# Reading an Interface: A Small Helical Binder on a TrpR-like Protein

Our target is the TrpR-like protein YerC/YecD from Eubacteriales, and the binder is a minibinder, a small helical protein of 94 residues. Everything I describe, shapes and effects alike, comes from computer-predicted structures judged at the binding interface; nothing here is measured.

Target sequence: MEENRAETKSLEFLYDAILSLETRDECAKFMEDLCTSLELKSLSQRMLVAKMLSEKKIYNNIVASTGASTATISRVNRTLNSKYSGEGYRIVFERLKDITTDDIAGINTGAEGDK

Starting binder sequence: SDIDNMSKEELVQEIDDVLDRDIDNIPDAAFKGIIIILVAQGGKSPDLEQVAKSFGPYSEAQVDAGRATAIAELEKAGNPTARILIRLLRKLAQ

Predicted complex (target, then binder):
Amino acid sequence: MEENRAETKSLEFLYDAILSLETRDECAKFMEDLCTSLELKSLSQRMLVAKMLSEKKIYNNIVASTGASTATISRVNRTLNSKYSGEGYRIVFERLKDITTDDIAGINTGAEGDK
Amino acid sequence: SDIDNMSKEELVQEIDDVLDRDIDNIPDAAFKGIIIILVAQGGKSPDLEQVAKSFGPYSEAQVDAGRATAIAELEKAGNPTARILIRLLRKLAQ
């Protein structure tokens, strides 16, 4: 909604709140208060999927490591690489380029991403 | 209209482009069904090739179920992207 000024201001406040966080502990406290545990798990999964895709991991390995569904992986891959989107991921992954998913892998090894 | 004159290859490419362009307007269950259909039709985008390699091939029963689910979920969504996708999917099935 281009004309919804209240929604725009609400999103800007959220962005400013995120930008005010200075430590991982502050991020954890804020995100745990803001999100349900399911929402936080979903965001964490999508972030890991996106990172693995940026490292050119194949979909089978991503399912094994994250438990993400095919739809989730496919949707994230399209967001990451299409000409219509992906700038947010590119900004963050450039800043985090020294962190690899090999150090994070195995959090969701019980994969649900069969056909 | 343009859809009526599209080849199957052109329909596959147009559906694939809509997935990238309007990804947020497509419900998850419809999205999954569309991916199955595009893989079965030999779609070549990098995403579809990875799906095919990792999870394909899909049986006729899986494709039929994916089409039925995709159309039903797109009908429930009712947005302009969903309406275009229904038309493209139905033409592709002919």

In the starting model, the binder lays its first three helices against target helices rich in arginine and polar residues. On helix 1, binder Asp16 and Asp20 form salt bridges with target Arg78, and Ile23 packs on Arg75 and Arg78. On helix 2, Phe31 sits over Ala71, Ser74, Arg75 and Arg78. On helix 3, Asp47 pairs with Arg78 and hydrogen-bonds to Tyr59 and Ser74, while Gln50, Val51 and Phe55 pack around Tyr59. Each step changes the best design so far, which I'll call the current lead.

## The acidic edge facing Arg78

The first step is D20S, on helix 1 of the binder. I'd call D20S a predicted loser for binding the target, so the starting design stays the current lead. Asp20 has a salt bridge with target Arg78 and packs on Ser82 and Tyr84. Ser20 keeps only a hydrogen bond to Arg78. The likely reason is charge: serine is polar but neutral, and it is smaller too.

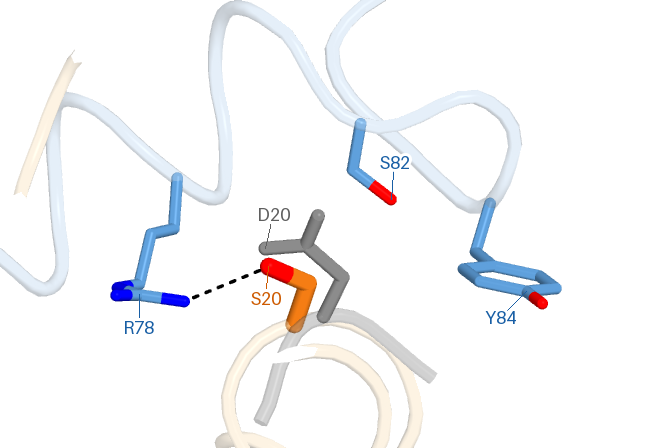
Close-up of D20S with target residues Arg78, Ser82 and Tyr84; the old side chain is gray, the new one orange and the target blue. These views use one predicted model apiece and draw its polar contacts as dashes; the description keeps to bonds found in a majority of the models.

Now three mutations together: D16N on helix 1, K32E on helix 2 and D47P on helix 3. The triple variant shows strongly reduced predicted binding, and the lead is unchanged. Before, Asp16 and Asp47 both form salt bridges with Arg78, and Lys32 sits at the margin near Ala71. Afterward the model can't place these residues with confidence, so there are no new contacts to read. Two acids facing an arginine are gone, and proline tends to disrupt a helix, but the step can't tell us which mutation matters most.

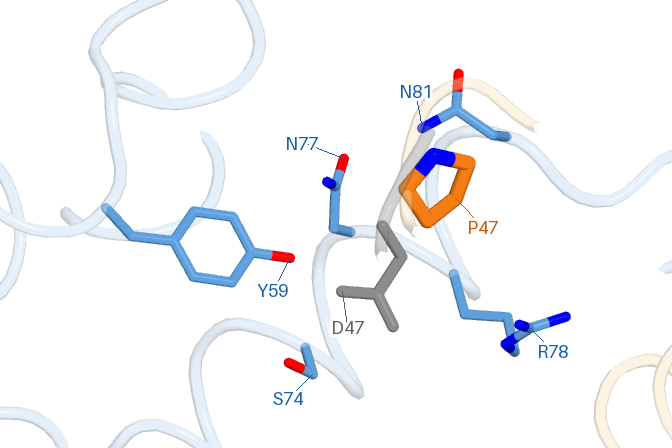
Close-up of D47P with target residues Tyr59, Ser74, Asn77, Arg78 and Asn81.

D16Y returns to helix 1, this time alone. Per the model, D16Y probably impairs recognition of the target, and by a large margin; the lead holds. Asp16 offers Arg78 a salt bridge, plus a hydrogen bond from its own backbone. With Tyr16, the predicted arrangement is too uncertain to interpret. I infer that losing the negative charge hurts, since a bulky, neutral tyrosine can't replace it.

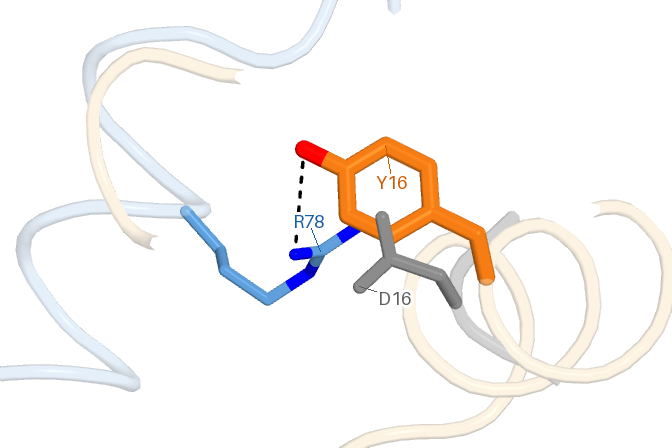
Close-up of D16Y beside target Arg78.

## The loop and the greasy center

I26A trims a side chain in the loop between helices 1 and 2. Against the target, I26A makes for a much worse binder, by prediction, and isn't carried forward. Yet the local contact survives: residue 26 still hydrogen-bonds through its backbone to target Arg75. The losses appear elsewhere, in Asp16's backbone bond to Arg78 and Asp47's hydrogen bonds to Tyr59 and Ser74. Perhaps the larger isoleucine helps hold the binder's own shape, but the contacts don't prove it.

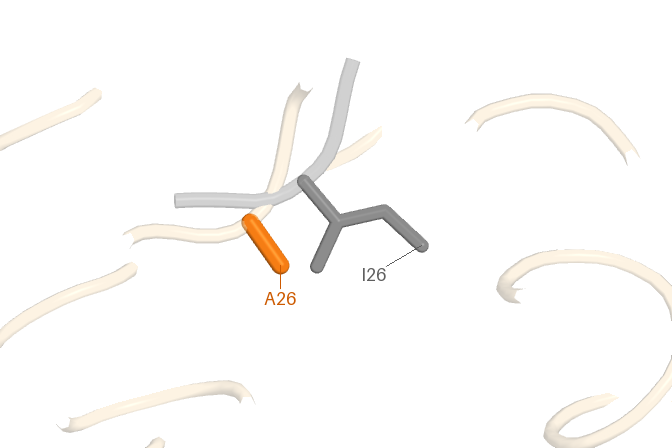
Close-up of I26A; no target residue is close enough to be drawn.

Next comes a reshuffle of hydrophobic residues: I23F on helix 1, F31I on helix 2 and L48F on helix 3. Predicted affinity after this trio stands far below that of the current lead, which remains in place. Ile23 had packed on Arg75 and Arg78, Phe31 had covered Ala71, Ser74 and both arginines, and Leu48 had sat near Arg78. None of the replacements settles into a trustworthy position. All three remain hydrophobic, so greasiness alone evidently isn't enough; size and shape may matter, though the blame can't be divided.

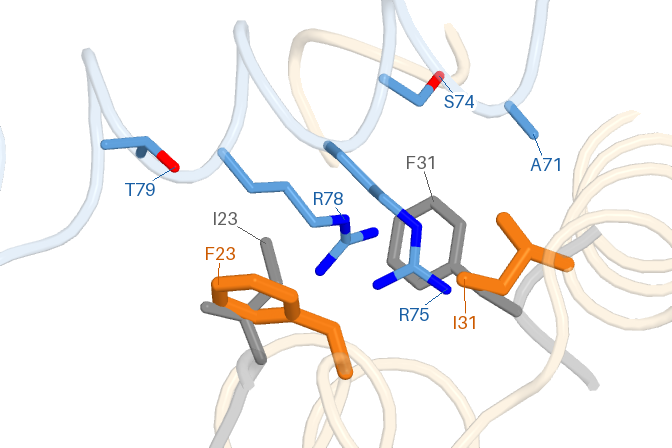
Close-up of I23F and F31I with target residues Ala71, Ser74, Arg75, Arg78 and Thr79.

## Helix 3 along Tyr59

This step puts three mutations on helix 3: L48D, Q50W and S54Q. In their presence, predicted binding to the target appears greatly diminished, and the lead stands. The local contacts look richer, which makes this a useful puzzle. Asp48 gains a salt bridge with Arg78, Trp50 packs on Leu53, Tyr59 and Ile73, and Gln54 hydrogen-bonds to the backbone of Tyr59. Meanwhile, Asp16 loses its backbone bond to Arg78, Phe31 leaves Ala71, and Asp47 trades Tyr59 for Asn77. Those losses may outweigh the gains, but the contacts don't settle it.

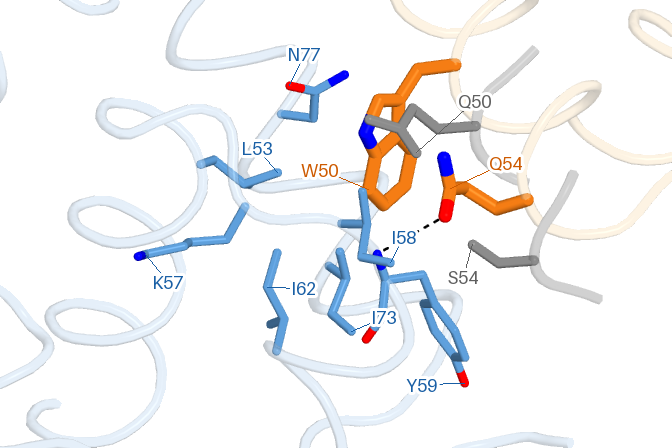
Close-up of Q50W and S54Q with target residues Leu53, Lys57, Ile58, Tyr59, Ile62, Ile73 and Asn77.

F31I comes back, now with L48M and F55E on helix 3. I'd call this combination a clear loser for binding the target, at least as modelled; the lead is kept. Ile31 holds Ala71 and Arg75 but gives up Ser74 and Arg78. Met48 finds no lasting partner. Phe55 had packed on Tyr59, Val63 and Thr70, whereas Glu55 only hydrogen-bonds to Thr70. A charged side chain is a poor swap for a hydrophobic one in such a patch, a plausible contributor here but not an isolated cause.

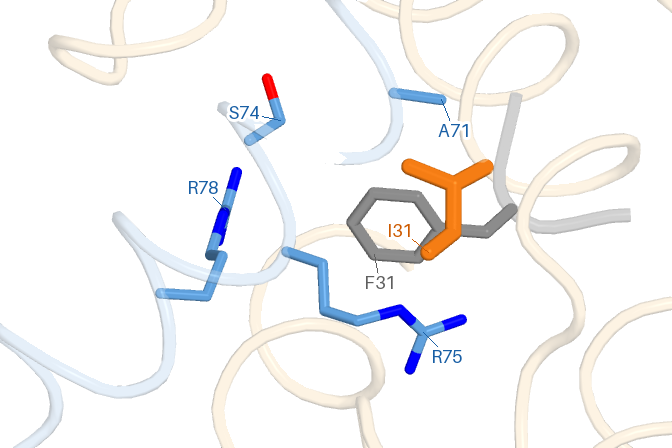
Close-up of F31I with target residues Ala71, Ser74, Arg75 and Arg78.

## From the loop back to the acids

P27Q changes the loop just before helix 2. The P27Q variant shows strongly reduced predicted binding to the target, and the lead doesn't move. Directly, little differs: proline and glutamine both make only marginal contact with Arg75. Farther off, Asp16 loses its backbone bond to Arg78, and Asp47 swaps its hydrogen bonds to Tyr59 and Ser74 for packing on Asn77. Proline is more rigid than glutamine, so a looser loop might be the reason, though that remains a guess.

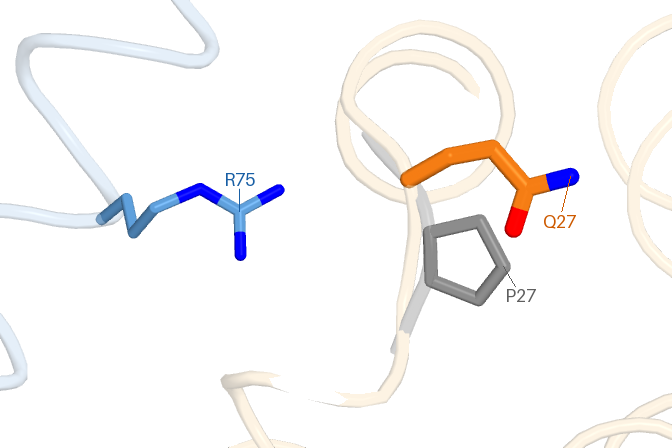
Close-up of P27Q beside target Arg75.

Now D16E, F31L and D47F, one on each of the three helices. Per the model, the set probably impairs recognition of the target, and the lead continues. Glu16 preserves the salt bridge with Arg78, though not the backbone bond. Leu31 keeps Ala71 and Arg75 but drops Ser74 and Arg78. Phe47 packs on Tyr59, Ile73 and Ser74, giving up Asp47's hydrogen bonds and its salt bridge with Arg78. The lost charge at 47 is a reasonable suspect, but the mutations came together.

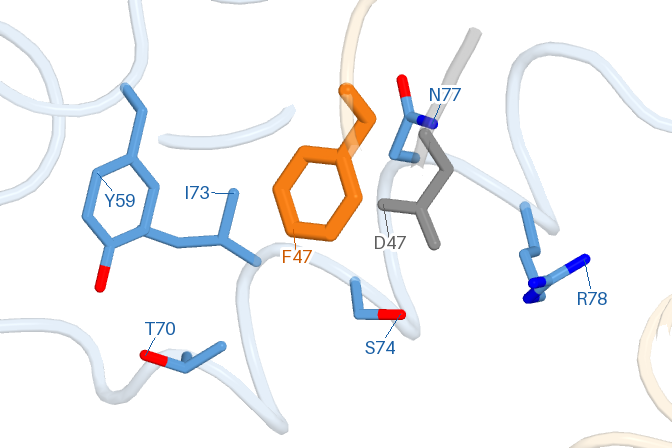
Close-up of D47F with target residues Tyr59, Thr70, Ile73, Ser74, Asn77 and Arg78.

## Both ends of the hydrophobic strip

The next set is I23L on helix 1, F55N on helix 3 and Y58Q in the loop beyond it. Against the target, these changes make for an essentially unchanged binder in the predictions, so they aren't adopted. Leu23 keeps the backbone bond to Arg75 and the packing on both arginines, and adds Thr79. Asn55 loses Tyr59 and Val63 but both packs on and hydrogen-bonds to Thr70. Residue 58 has no steady partner either way. Gains and losses may roughly cancel.

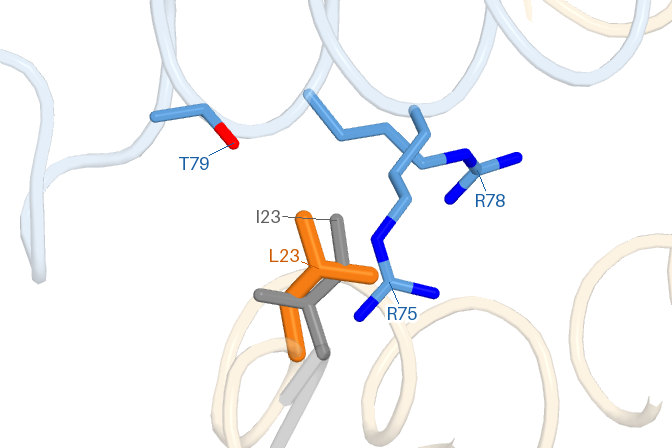
Close-up of I23L with target residues Arg75, Arg78 and Thr79.

Here we have L19N and I23M on helix 1, with F55L on helix 3. Predicted affinity after this trio stands above that of the current lead, so all three mutations are carried forward. Leu19 had packed on Arg78; Asn19 hydrogen-bonds to it instead. Met23 retains Ile23's contacts, and Leu55 still packs on Tyr59 and Thr70, without Val63. Nearby, Asp17 picks up Tyr84 and Asp20 picks up Ser82, while Asp20's salt bridge with Arg78 disappears. A polar residue facing an arginine makes sense at 19, but no mutation earns the credit alone.

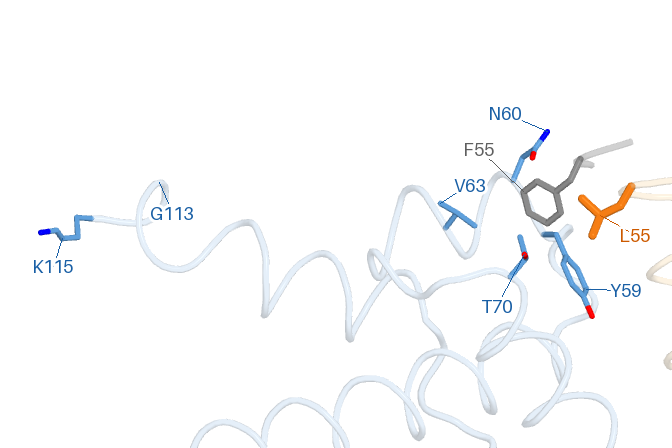
Close-up of F55L with target residues Tyr59, Asn60, Val63, Thr70, Gly113 and Lys115.

## Polar partners on helices 2 and 3

Q50E alters helix 3 of the new lead. In the presence of Q50E, predicted binding to the target appears diminished, and the mutation is dropped. In this lead, Gln50 hydrogen-bonds to Asn77 and to the backbone of Lys57 while packing on Tyr59. Glu50 keeps only the Tyr59 packing. The two side chains are similar in size, so the added negative charge is the likeliest culprit: this spot seems to suit a neutral amide.

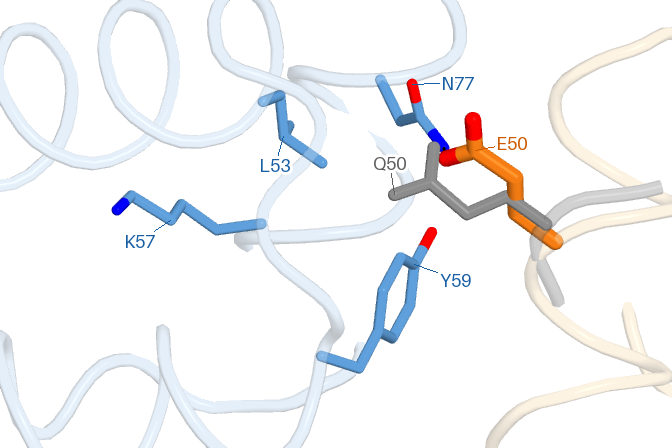
Close-up of Q50E with target residues Leu53, Lys57, Tyr59 and Asn77.

K32Q and I35V sit on helix 2, and S45I in the loop before helix 3. I'd call the three together a heavy loser for binding the target, on the model's evidence; the lead stays. Lys32 had packed on Ala71, which Gln32 now only grazes. Residues 35 and 45 are marginal before and after. Asp17's contacts with Tyr84 and Pro46's with Asn81 also vanish. The modest local changes don't fully explain so large a drop.

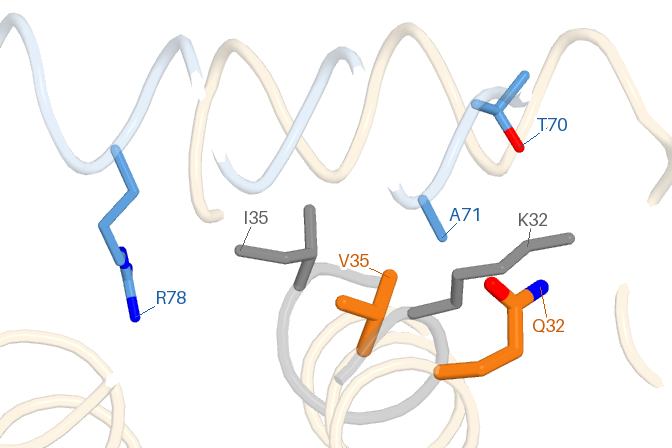
Close-up of K32Q and I35V with target residues Thr70, Ala71 and Arg78.

## Phe31 and the Tyr59 corner

F31Y tests the central aromatic on helix 2 by itself. The F31Y variant shows reduced predicted binding to the target and is left behind. Phe31 packs on Ser74, Arg75 and Arg78. Tyr31 gains a hydrogen bond to the backbone of Ser74 but no longer packs on Arg78. The ring is still there, so the added polar hydroxyl is probably what fits poorly.

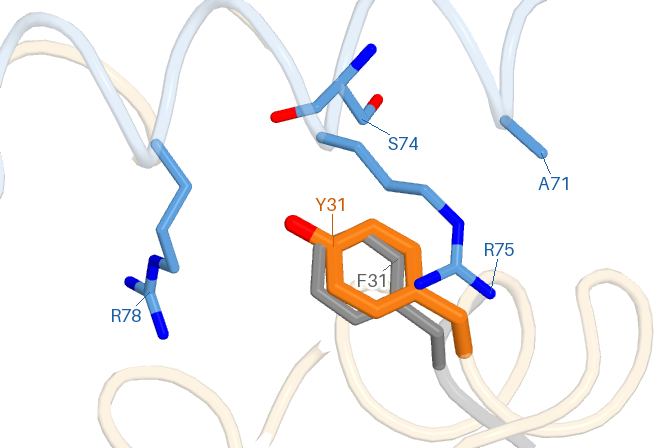
Close-up of F31Y with target residues Ala71, Ser74, Arg75 and Arg78.

S54D places an acid near the end of helix 3. Per the model, S54D probably enhances recognition of the target, and it joins the lead. Ser54 had merely packed on Tyr59. Asp54 keeps that packing, adds Ile58 and hydrogen-bonds to the backbone of Tyr59. Since this mutation came alone, the predicted gain is its own, and the larger, more strongly polar side chain likely accounts for the extra contacts.

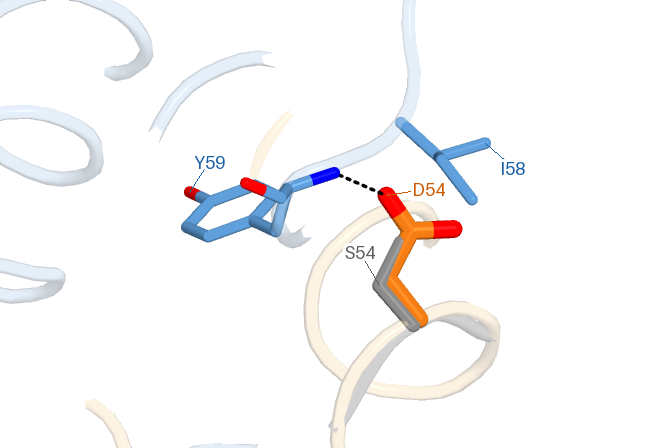
Close-up of S54D with target residues Ile58 and Tyr59.

## Loop, helix 1 and center revisited

P27S in the loop joins D28N on helix 2 and Q50Y on helix 3. Against the target, this set makes for a worse binder by prediction, and the lead is retained. Ser27 gains a backbone hydrogen bond to Arg75. Asn28 replaces Asp28's salt bridge with that arginine by a hydrogen bond. Tyr50 packs on Leu53 and Tyr59 and still reaches the backbone of Lys57, but loses Asn77. The missing charge at 28 may contribute, though the effects can't be separated.

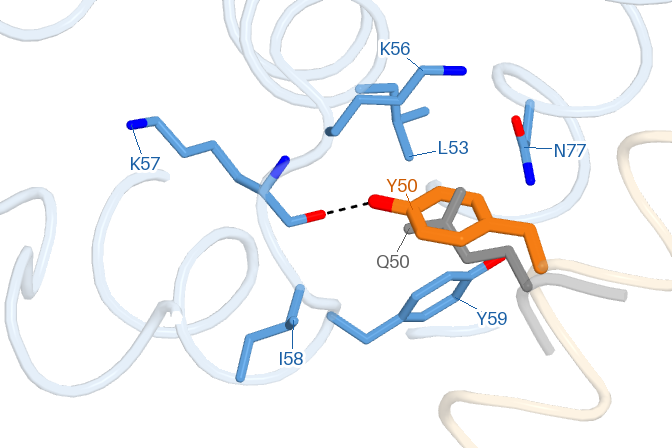
Close-up of Q50Y with target residues Leu53, Lys56, Lys57, Ile58, Tyr59 and Asn77.

R21K and M23I on helix 1 accompany F31L on helix 2. Predicted affinity after this trio stands below that of the current lead, so none is kept. Lys21 still packs on Tyr84, and Ile23 matches Met23's listed contacts. Leu31, however, packs only on Arg75, losing Ser74 and Arg78. The smaller, non-aromatic side chain at 31 is the most visible deficit, but not a proven cause.

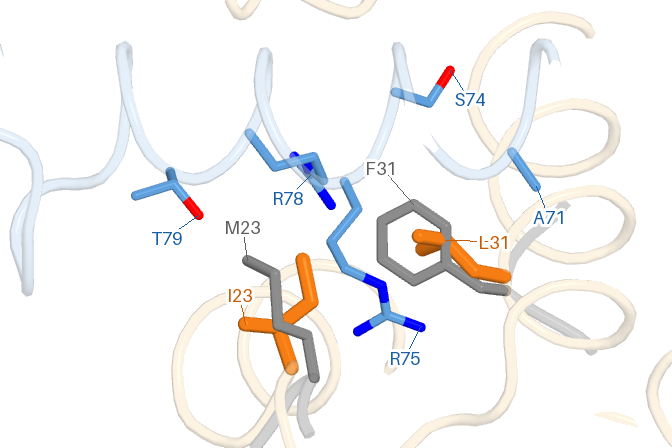
Close-up of F31L and M23I with target residues Ala71, Ser74, Arg75, Arg78 and Thr79.

## The final design

The best design carries L19N, I23M, F55L and S54D. Its interface is predicted with confidence, and its computed binding is far better than the start's. Whether it binds in reality is unknown.

Final binder sequence: SDIDNMSKEELVQEIDDVNDRDMDNIPDAAFKGIIIILVAQGGKSPDLEQVAKDLGPYSEAQVDAGRATAIAELEKAGNPTARILIRLLRKLAQ

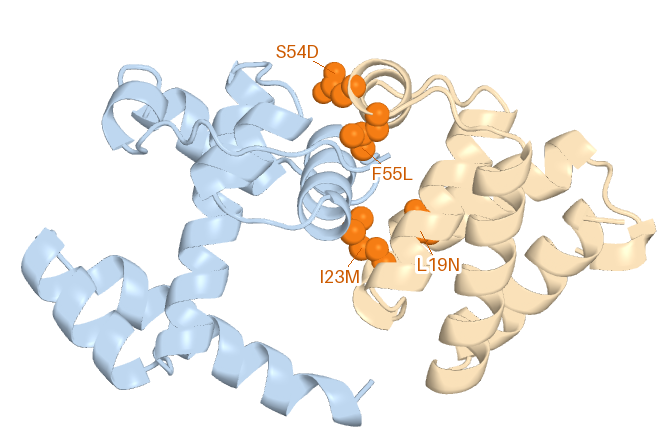
The whole final complex, target pale blue and binder pale orange, with side chains that differ from the start shown as orange spheres.

## What this target wants from a binder

The predictions favor acids facing the target's arginines. Binder Asp16 and Asp47 pair with Arg78, and Asp28 pairs with Arg75. Replacing Asp16 with tyrosine alone is costly; the evidence at 47 and 28 comes only from combined mutations. Asp20 also looks worth keeping, though in the final model it serves Ser82 and Tyr84 rather than Arg78.

In the center, position 31 favors phenylalanine. Tyrosine does worse alone, and every set containing isoleucine or leucine there does worse too. Position 23 tolerates some aliphatic variety: methionine belongs to an improving set and leucine to a neutral one, while phenylalanine appears in a failing one. At 55, leucine keeps useful packing on Tyr59 and Thr70, and glutamate appears only in a poor combination.

Around Tyr59, the predictions favor a neutral amide at 50, where glutamate alone is worse and both aromatics sit in losing sets. Aspartate at 54 is the clearest single gain. Asparagine at 19 suits Arg78, but its share of the improvement is unresolved.

Finally, respect the quiet positions. Ile26 and Pro27 touch the target little through their side chains, yet changing either alone is predicted to be very costly. Lys32 reaches target Asp114 in the final model, and both sets that replace it fail. The advice, then, is to keep the acids and the central phenylalanine, leave the loop alone, and distrust any new contact until you've checked what it displaces elsewhere.